Target, the E3 ubiquitin-protein ligase ZNRF1: MLGRRNTNFMQLCISGFFILWQGIKCPVCSKFVPPDDVECHLVMCLTKPRIIYNEDVLVEDKGECVICLEELTQGDTIARLPCLCIYHKVCIDAWFKVNRSCPEHPLD

Starting minibinder, 92 residues: SPSEIELLIILIDLVVAVRKTIEAGVASKEMEKLMNELRKVRQEYRNTPDGEGKEKVAKRMIEILKKLIDLILSLPHVPDKKTLKYHKEILN

In silico complex, binder last:
Amino acid sequence: MLGRRNTNFMQLCISGFFILWQGIKCPVCSKFVPPDDVECHLVMCLTKPRIIYNEDVLVEDKGECVICLEELTQGDTIARLPCLCIYHKVCIDAWFKVNRSCPEHPLD
Amino acid sequence: SPSEIELLIILIDLVVAVRKTIEAGVASKEMEKLMNELRKVRQEYRNTPDGEGKEKVAKRMIEILKKLIDLILSLPHVPDKKTLKYHKEILN
Repeated sequence: MLGRRNTNFMQLCISGFFILWQGIKCPVCSKFVPPDDVECHLVMCLTKPRIIYNEDVLVEDKGECVICLEELTQGDTIARLPCLCIYHKVCIDAWFKVNRSCPEHPLD
Repeated sequence: SPSEIELLIILIDLVVAVRKTIEAGVASKEMEKLMNELRKVRQEYRNTPDGEGKEKVAKRMIEILKKLIDLILSLPHVPDKKTLKYHKEILN
């Protein structure tokens, strides 16, 4: 019995590379969820209300939008999230099609 | 190879992780260089029509993302280490 791959599966899990648990990719937000967190994450994620943001037009430059990596410049149409993060409206709307969380606050 | 949606999610997760590393003052010069390259490739990806050219740009973006994951994993304190390793597997 060559259990090197089989017996090494437990060693790889201990090292954390494979997985101590495969966990799952969340069907709502597409993030990897370790096994210990799966039930809690899925309940929170599947029942999480949509984030309602305030739409605005930026009046001064504000650095970089994390989603597209381009500047938030005066005159851009933006979204202000309740967590105070700012993104281009187009970017956050596209992000919310595949994730219900703020990119910078994924556990909210 | 990852789907376009998987690539987007990994990209944004890594950008957030790199920003936190920079804010903590522990980002290397190589990490900042890779972020600058990532910004350029991200723009090129969005501006490239679907087809063979966009797949080539995606491969370049994936290589940058894998390098960024390795740099983050080499740091002494790494939140979400399991998620980063999973992302690297998806990118391979």

The target site combines a hydrophobic patch (V66, I67, L69, W95, V98, P103) with acidic E64, E70 and E104 and basic K25 and K31. Binder helices 1 and 2 cover the patch, while helix 4 reaches target F32. All structures and outcomes here are computed predictions, untested by experiment. Each variant edits the parent, the best binder so far.

## Variant 1

Binder E6 forms a salt bridge with target K25, while binder R39 pairs with target E64 and rests on L69. Could E6Y+R39S give the binder a tighter hold?

Prediction: No, a far looser hold.

No reliable pose emerges. Removing both charge pairs probably contributes, but their effects cannot be separated.

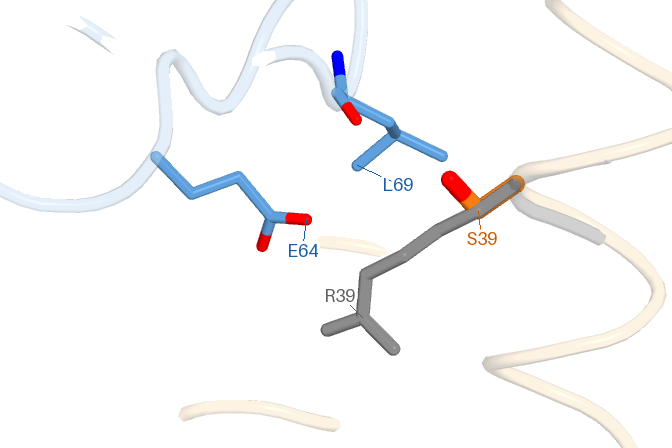
R39S overlaid on the parent's pose, with the old side chain gray, the new one orange, and target E64 and L69 blue. Dashes in these pictures mark polar contacts in a single prediction; only those that persist from model to model count as bonds in the text.

## Variant 2

Binder I12 sits against target I67, W95 and P103; binder Q43 grazes target E70. Is I12V+Q43R deleterious to binding?

Prediction: No, it is highly advantageous, and becomes the parent.

V12 keeps the same partners, and R43 forms a salt bridge with target E70. Binder R46 also gains contact with E70 and a hydrogen bond to the target's C68 backbone. Charge pairing, an easier fit for valine, or both may be responsible.

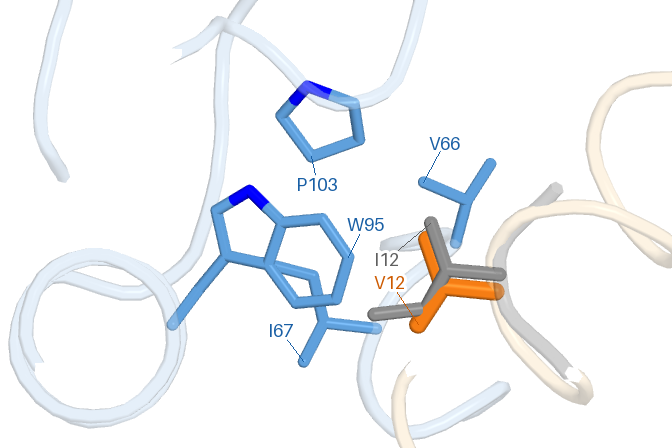
I12V beside target V66, I67, W95 and P103.

## Variant 3

Binder L11 brushes target I67, R43 pairs with target E70, and binder D13 and Y86 now lack steady contacts. Does L11K+D13M+R43K+Y86F make the binder stickier?

Prediction: No, less sticky.

The pose shifts. K11 hydrogen-bonds to the target's I67 backbone and F86 meets target F32, but K43 loses the salt bridge and binder R46 loses its new contacts. The losses seem to outweigh the gains.

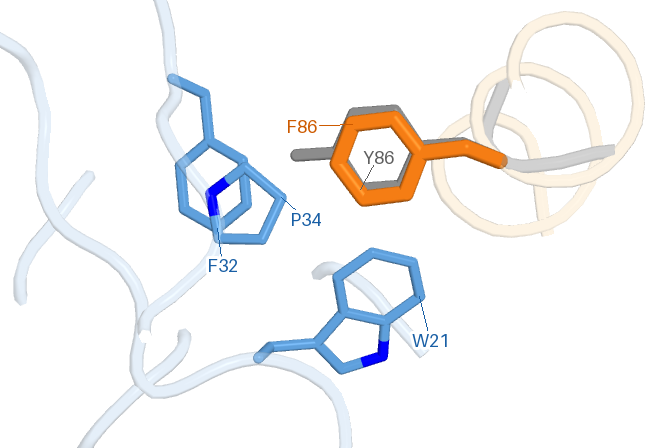
Y86F near target W21, F32 and P34, with the parent overlaid on the new pose.

## Variant 4

Binder I5, early in helix 1, leans on target V98. Could I5G tighten the hold?

Prediction: Yes, a tighter hold, and the edit carries forward.

G5 only grazes V98. The contacts do not explain the gain.

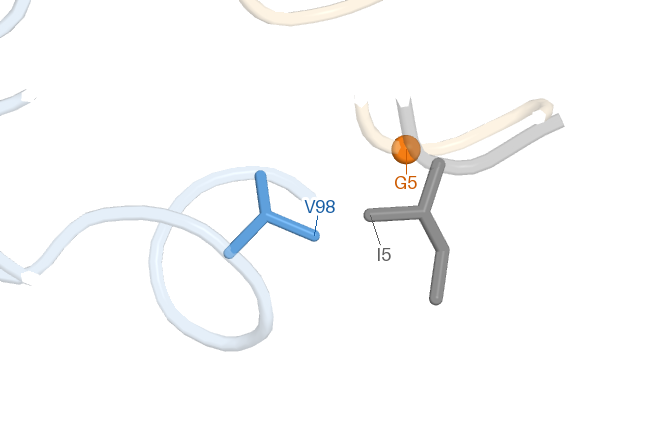
I5G beside target V98.

## Variant 5

Binder V16 contacts target E104, M35 brushes target L69, R46 engages target C68 and E70, and Y86 lies against target K25. Is V16L+M35R+R46K+Y86F deleterious?

Prediction: Yes, deleterious.

L16 reaches more of the patch and R35 pairs with target E64, but K46 and F86 retain only glancing contacts. Binder V12, R19 and R42 also lose some packing, suggesting a poorer overall fit.

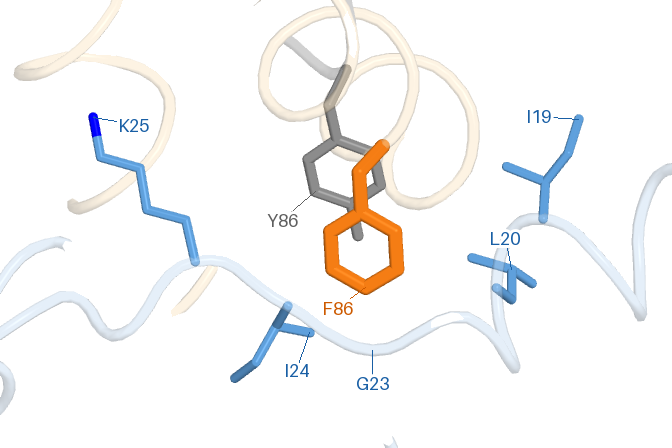
Y86F near target I19, L20, G23, I24 and K25.

## Variant 6

Binder I9 rests on target W95 and V98, and K82 on target F32; binder L14 and D50 have no stable partners. Does I9V+L14T+D50P+K82E make the binder stickier?

Prediction: Yes, stickier. All four edits enter the parent.

The edited positions keep the same contacts, while binder loop residue D80 gains one with target K31. E82 may suit this lysine-bearing region, though no edit is isolated.

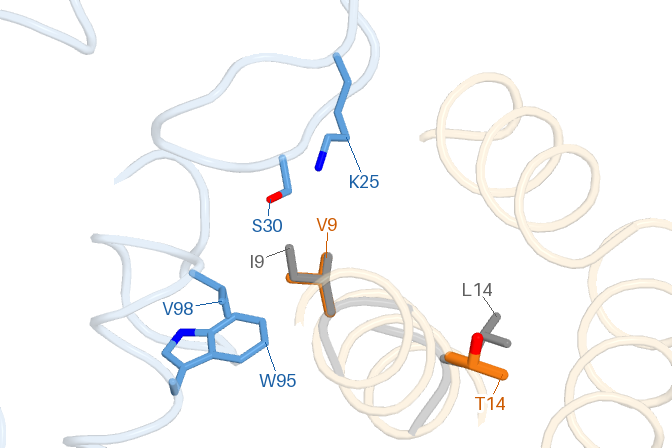
I9V+L14T with target K25, S30, W95 and V98.

## Variant 7

Binder K20, in helix 1, just reaches target E104. Could K20Q give a tighter hold?

Prediction: No, the hold stays similar, and the parent stands.

Q20 has no steady contact, so the lysine probably contributes little.

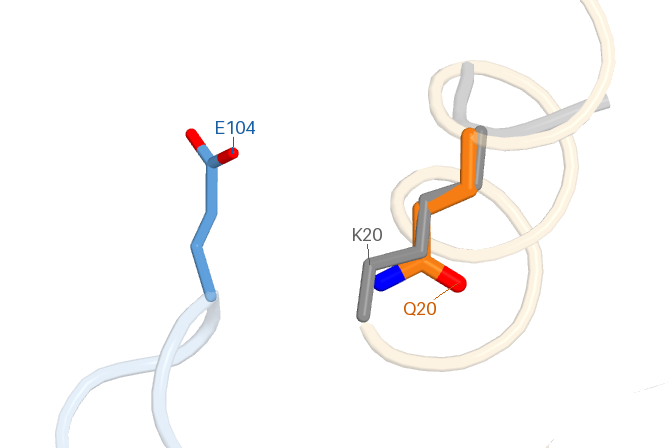
K20Q near target E104.

## Variant 8

Binder R39 pairs with target E64, and R42 hydrogen-bonds to the target's I67 backbone; both lie against target L69. Is R39M+R42V deleterious?

Prediction: Yes, severely so.

M39 makes only faint contacts, V42 keeps just L69, and binder L38 loses its packing there. Nonpolar side chains cannot replace the arginines' polar bonds, which likely explains the drop.

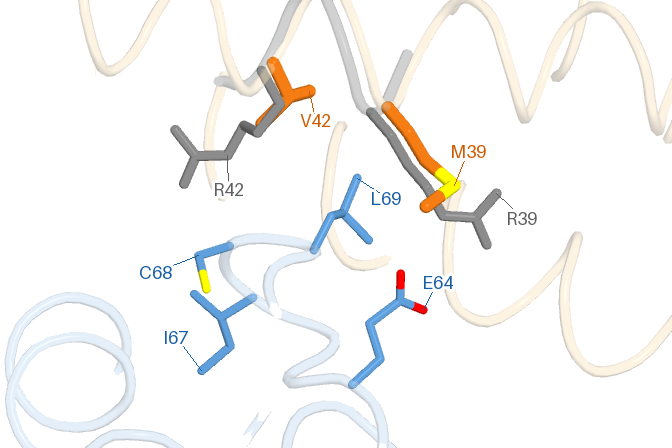
R39M+R42V beside target E64, I67, C68 and L69.

## Variant 9

Binder R19 rests on target V66 and forms a salt bridge with E104; binder E82 contacts target F32. Does R19M+E82Y make the binder stickier?

Prediction: No, less sticky.

M19 merely brushes target E64, and Y82 skims target W21 and F32. The missing salt bridge is a plausible cause, although E82Y may contribute.

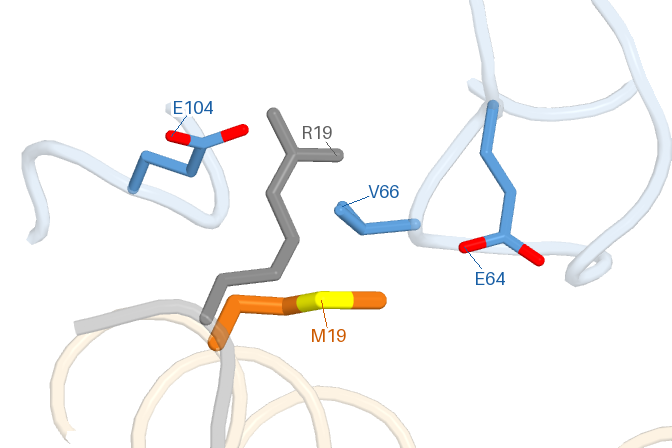
R19M near target E64, V66 and E104.

## Variant 10

The parent retains R19 against target V66 and E104. Could R19W give a tighter hold?

Prediction: No, a much looser hold.

The binder cannot be placed with confidence. A bulky, neutral ring presumably cannot reproduce arginine's flexible reach and charge.

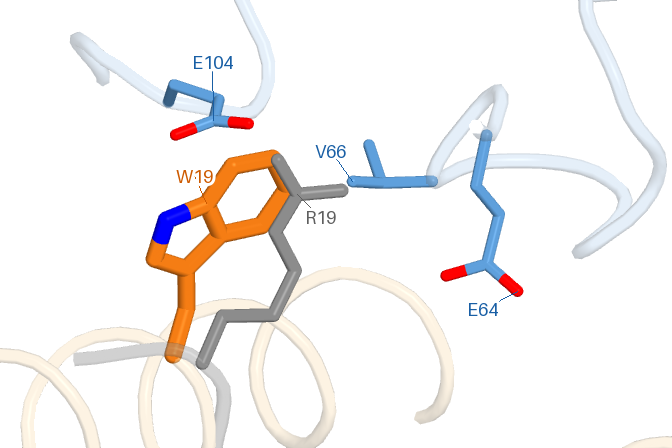
R19W overlaid on the parent's pose, near target E64, V66 and E104.

## Variant 11

Binder L8 and V12 both touch target W95. Binder L38 and R39 share target L69, with R39 also pairing with target E64. Is L8V+V12I+L38P+R39F deleterious?

Prediction: Yes, strongly deleterious.

There is no dependable pose. Possible causes include the removed charge, altered packing around W95 and a proline within helix 2.

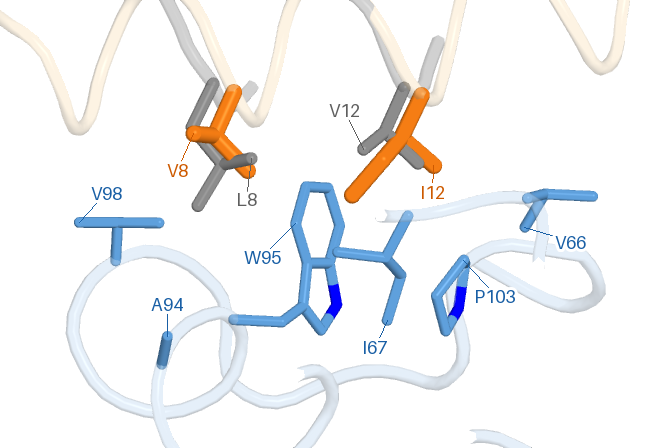
L8V+V12I overlaid on the parent's pose, near target V66, I67, A94, W95, V98 and P103.

## Variant 12

Binder V9 sits on target W95 and V98; binder R46 bonds to the target's C68 backbone and E70. Does V9E+R46V make the binder stickier?

Prediction: No, about equally sticky. The parent stays.

E9 keeps the packing, adding a salt bridge to target K25 and a hydrogen bond to target S30. V46 loses steady contact, so gain and loss may cancel.

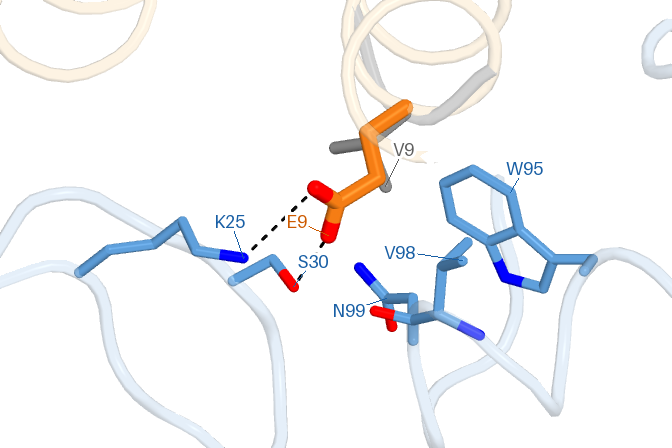
V9E beside target K25, S30, W95, V98 and N99.

## Variant 13

Binder L38, in helix 2, lies against target L69. Could L38P alone tighten the hold?

Prediction: No, the hold stays similar, and the edit is not kept.

P38 scarcely reaches L69, but binder M35 now contacts it, perhaps compensating. Proline alone therefore seems insufficient to explain variant 11.

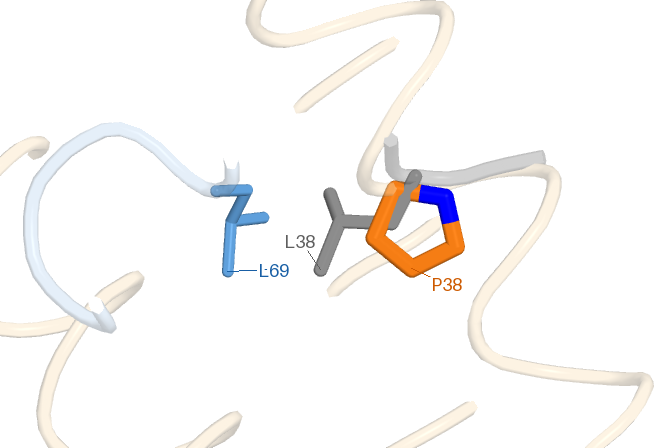
L38P beside target L69.

## Variant 14

Binder V15 covers target V66 and L69; binder D80 forms a salt bridge with target K31. Is V15K+D80Y deleterious?

Prediction: Yes, heavily so.

K15 keeps its neighbours and pairs with target E64. Y80 meets target P106 instead of K31, and binder T83 loses its hydrogen bond to the target's F32 backbone. Placing charge on the hydrophobic patch or detaching the loop could each be costly.

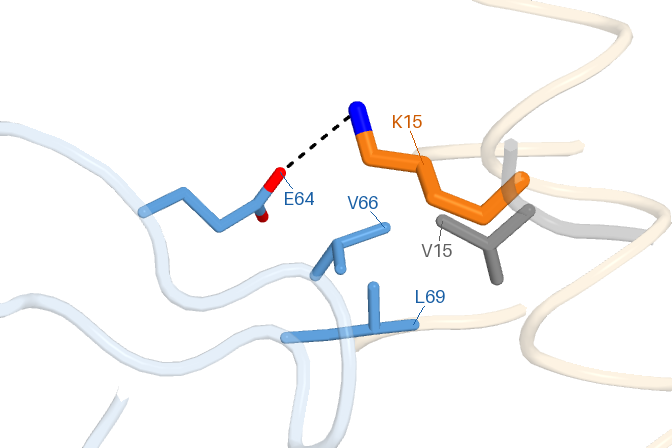
V15K beside target E64, V66 and L69.

## Variant 15

Binder R19 spans target V66 and E104. Does R19A make the binder stickier?

Prediction: No, far less sticky.

No trustworthy pose results. Since small alanine and large tryptophan both fare badly, losing arginine's interactions is a likelier cause than crowding alone.

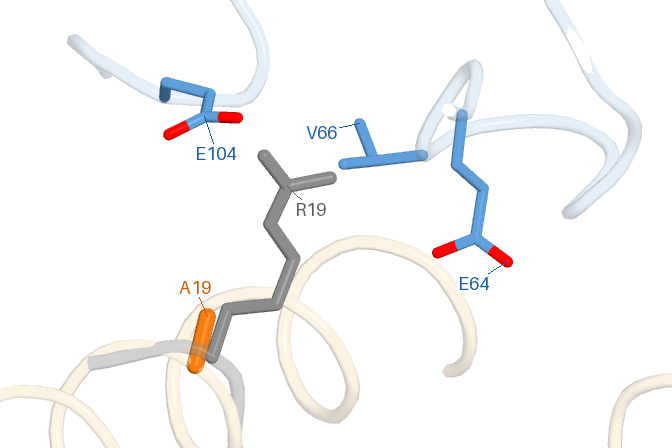
R19A overlaid on the parent's pose, near target E64, V66 and E104.

## Variant 16

Binder V12 nestles among target I67, W95 and P103; binder V16 contacts target E104. Could V12W+V16L give a tighter hold?

Prediction: No, a far looser hold.

The binder's placement is uncertain. Tryptophan probably overfills the space, although V16L, also present in variant 5, may share the cost.

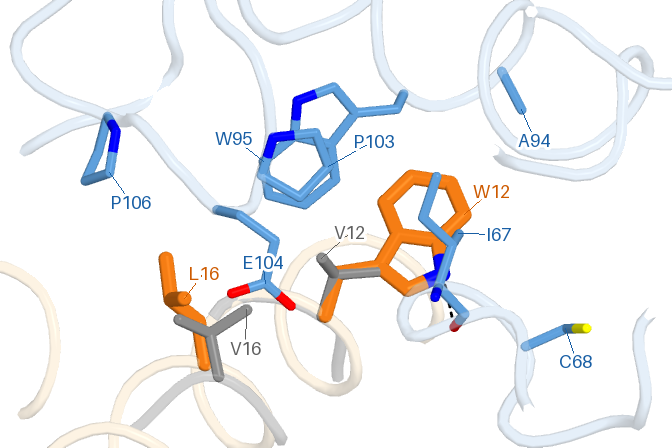
V12W+V16L with target I67, C68, A94, W95, P103, E104 and P106.

## Variant 17

Binder L8 touches target W95, R19 pairs with target E104, K20 grazes that glutamate, and R42 bonds to the target's I67 backbone. Is L8M+R19I+K20R+R42W deleterious?

Prediction: Yes, severely deleterious.

No convincing pose is found. Losing both interface arginines is a likely reason, consistent with earlier variants.

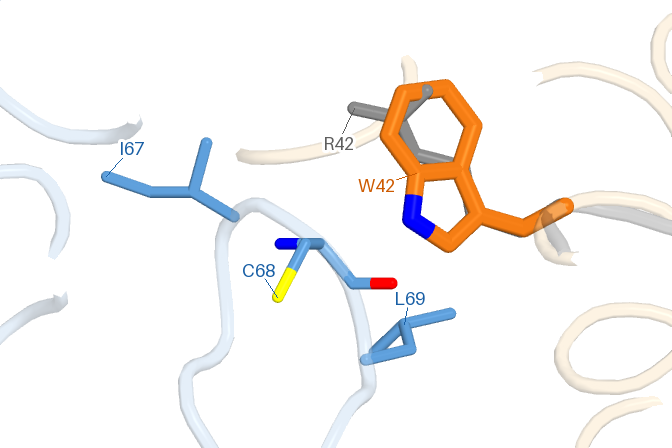
R42W overlaid on the parent's pose, near target I67, C68 and L69.

## What the predictions favor

The best design is variant 6, carrying I5G+I9V+I12V+L14T+Q43R+D50P+K82E. It has a confidently modelled interface and is predicted to bind far better than the start.

Final sequence: SPSEGELLVILVDTVVAVRKTIEAGVASKEMEKLMNELRKVRREYRNTPPGEGKEKVAKRMIEILKKLIDLILSLPHVPDKETLKYHKEILN

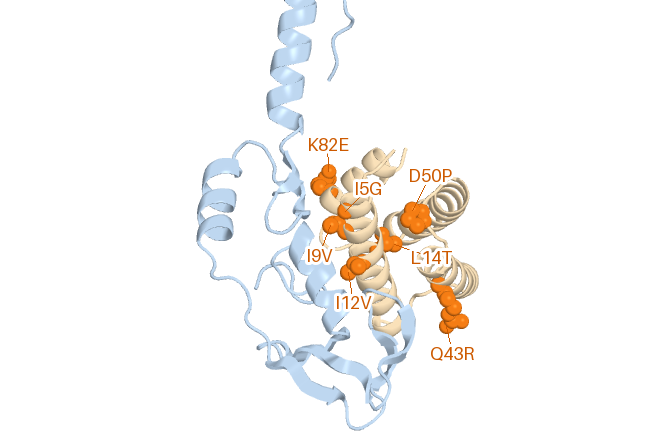
The final complex, with the target pale blue, the binder pale orange, and side chains differing from the start as orange spheres.

On binder helix 1, the predictions favor modestly sized hydrophobic side chains, with L8, V9, V12 and V15 covering the target patch from W95 to L69. Position 5 needs no bulk, and position 9 may accept glutamate.

Around this core, they favor arginines facing the target's acidic residues and loop backbone. The clearest case is binder R19 with target E104. Combined edits also support R39 with target E64, R42 with the target's I67 backbone, and R43, perhaps with R46, against target E70. Binder D80 and T83 appear to secure the edge at target K31 and F32.

The predictions argue against replacing binder R19 or stripping the polar bonds of R39 and R42. Less directly, they disfavor a large ring at position 12 or 80 and a charge at position 15.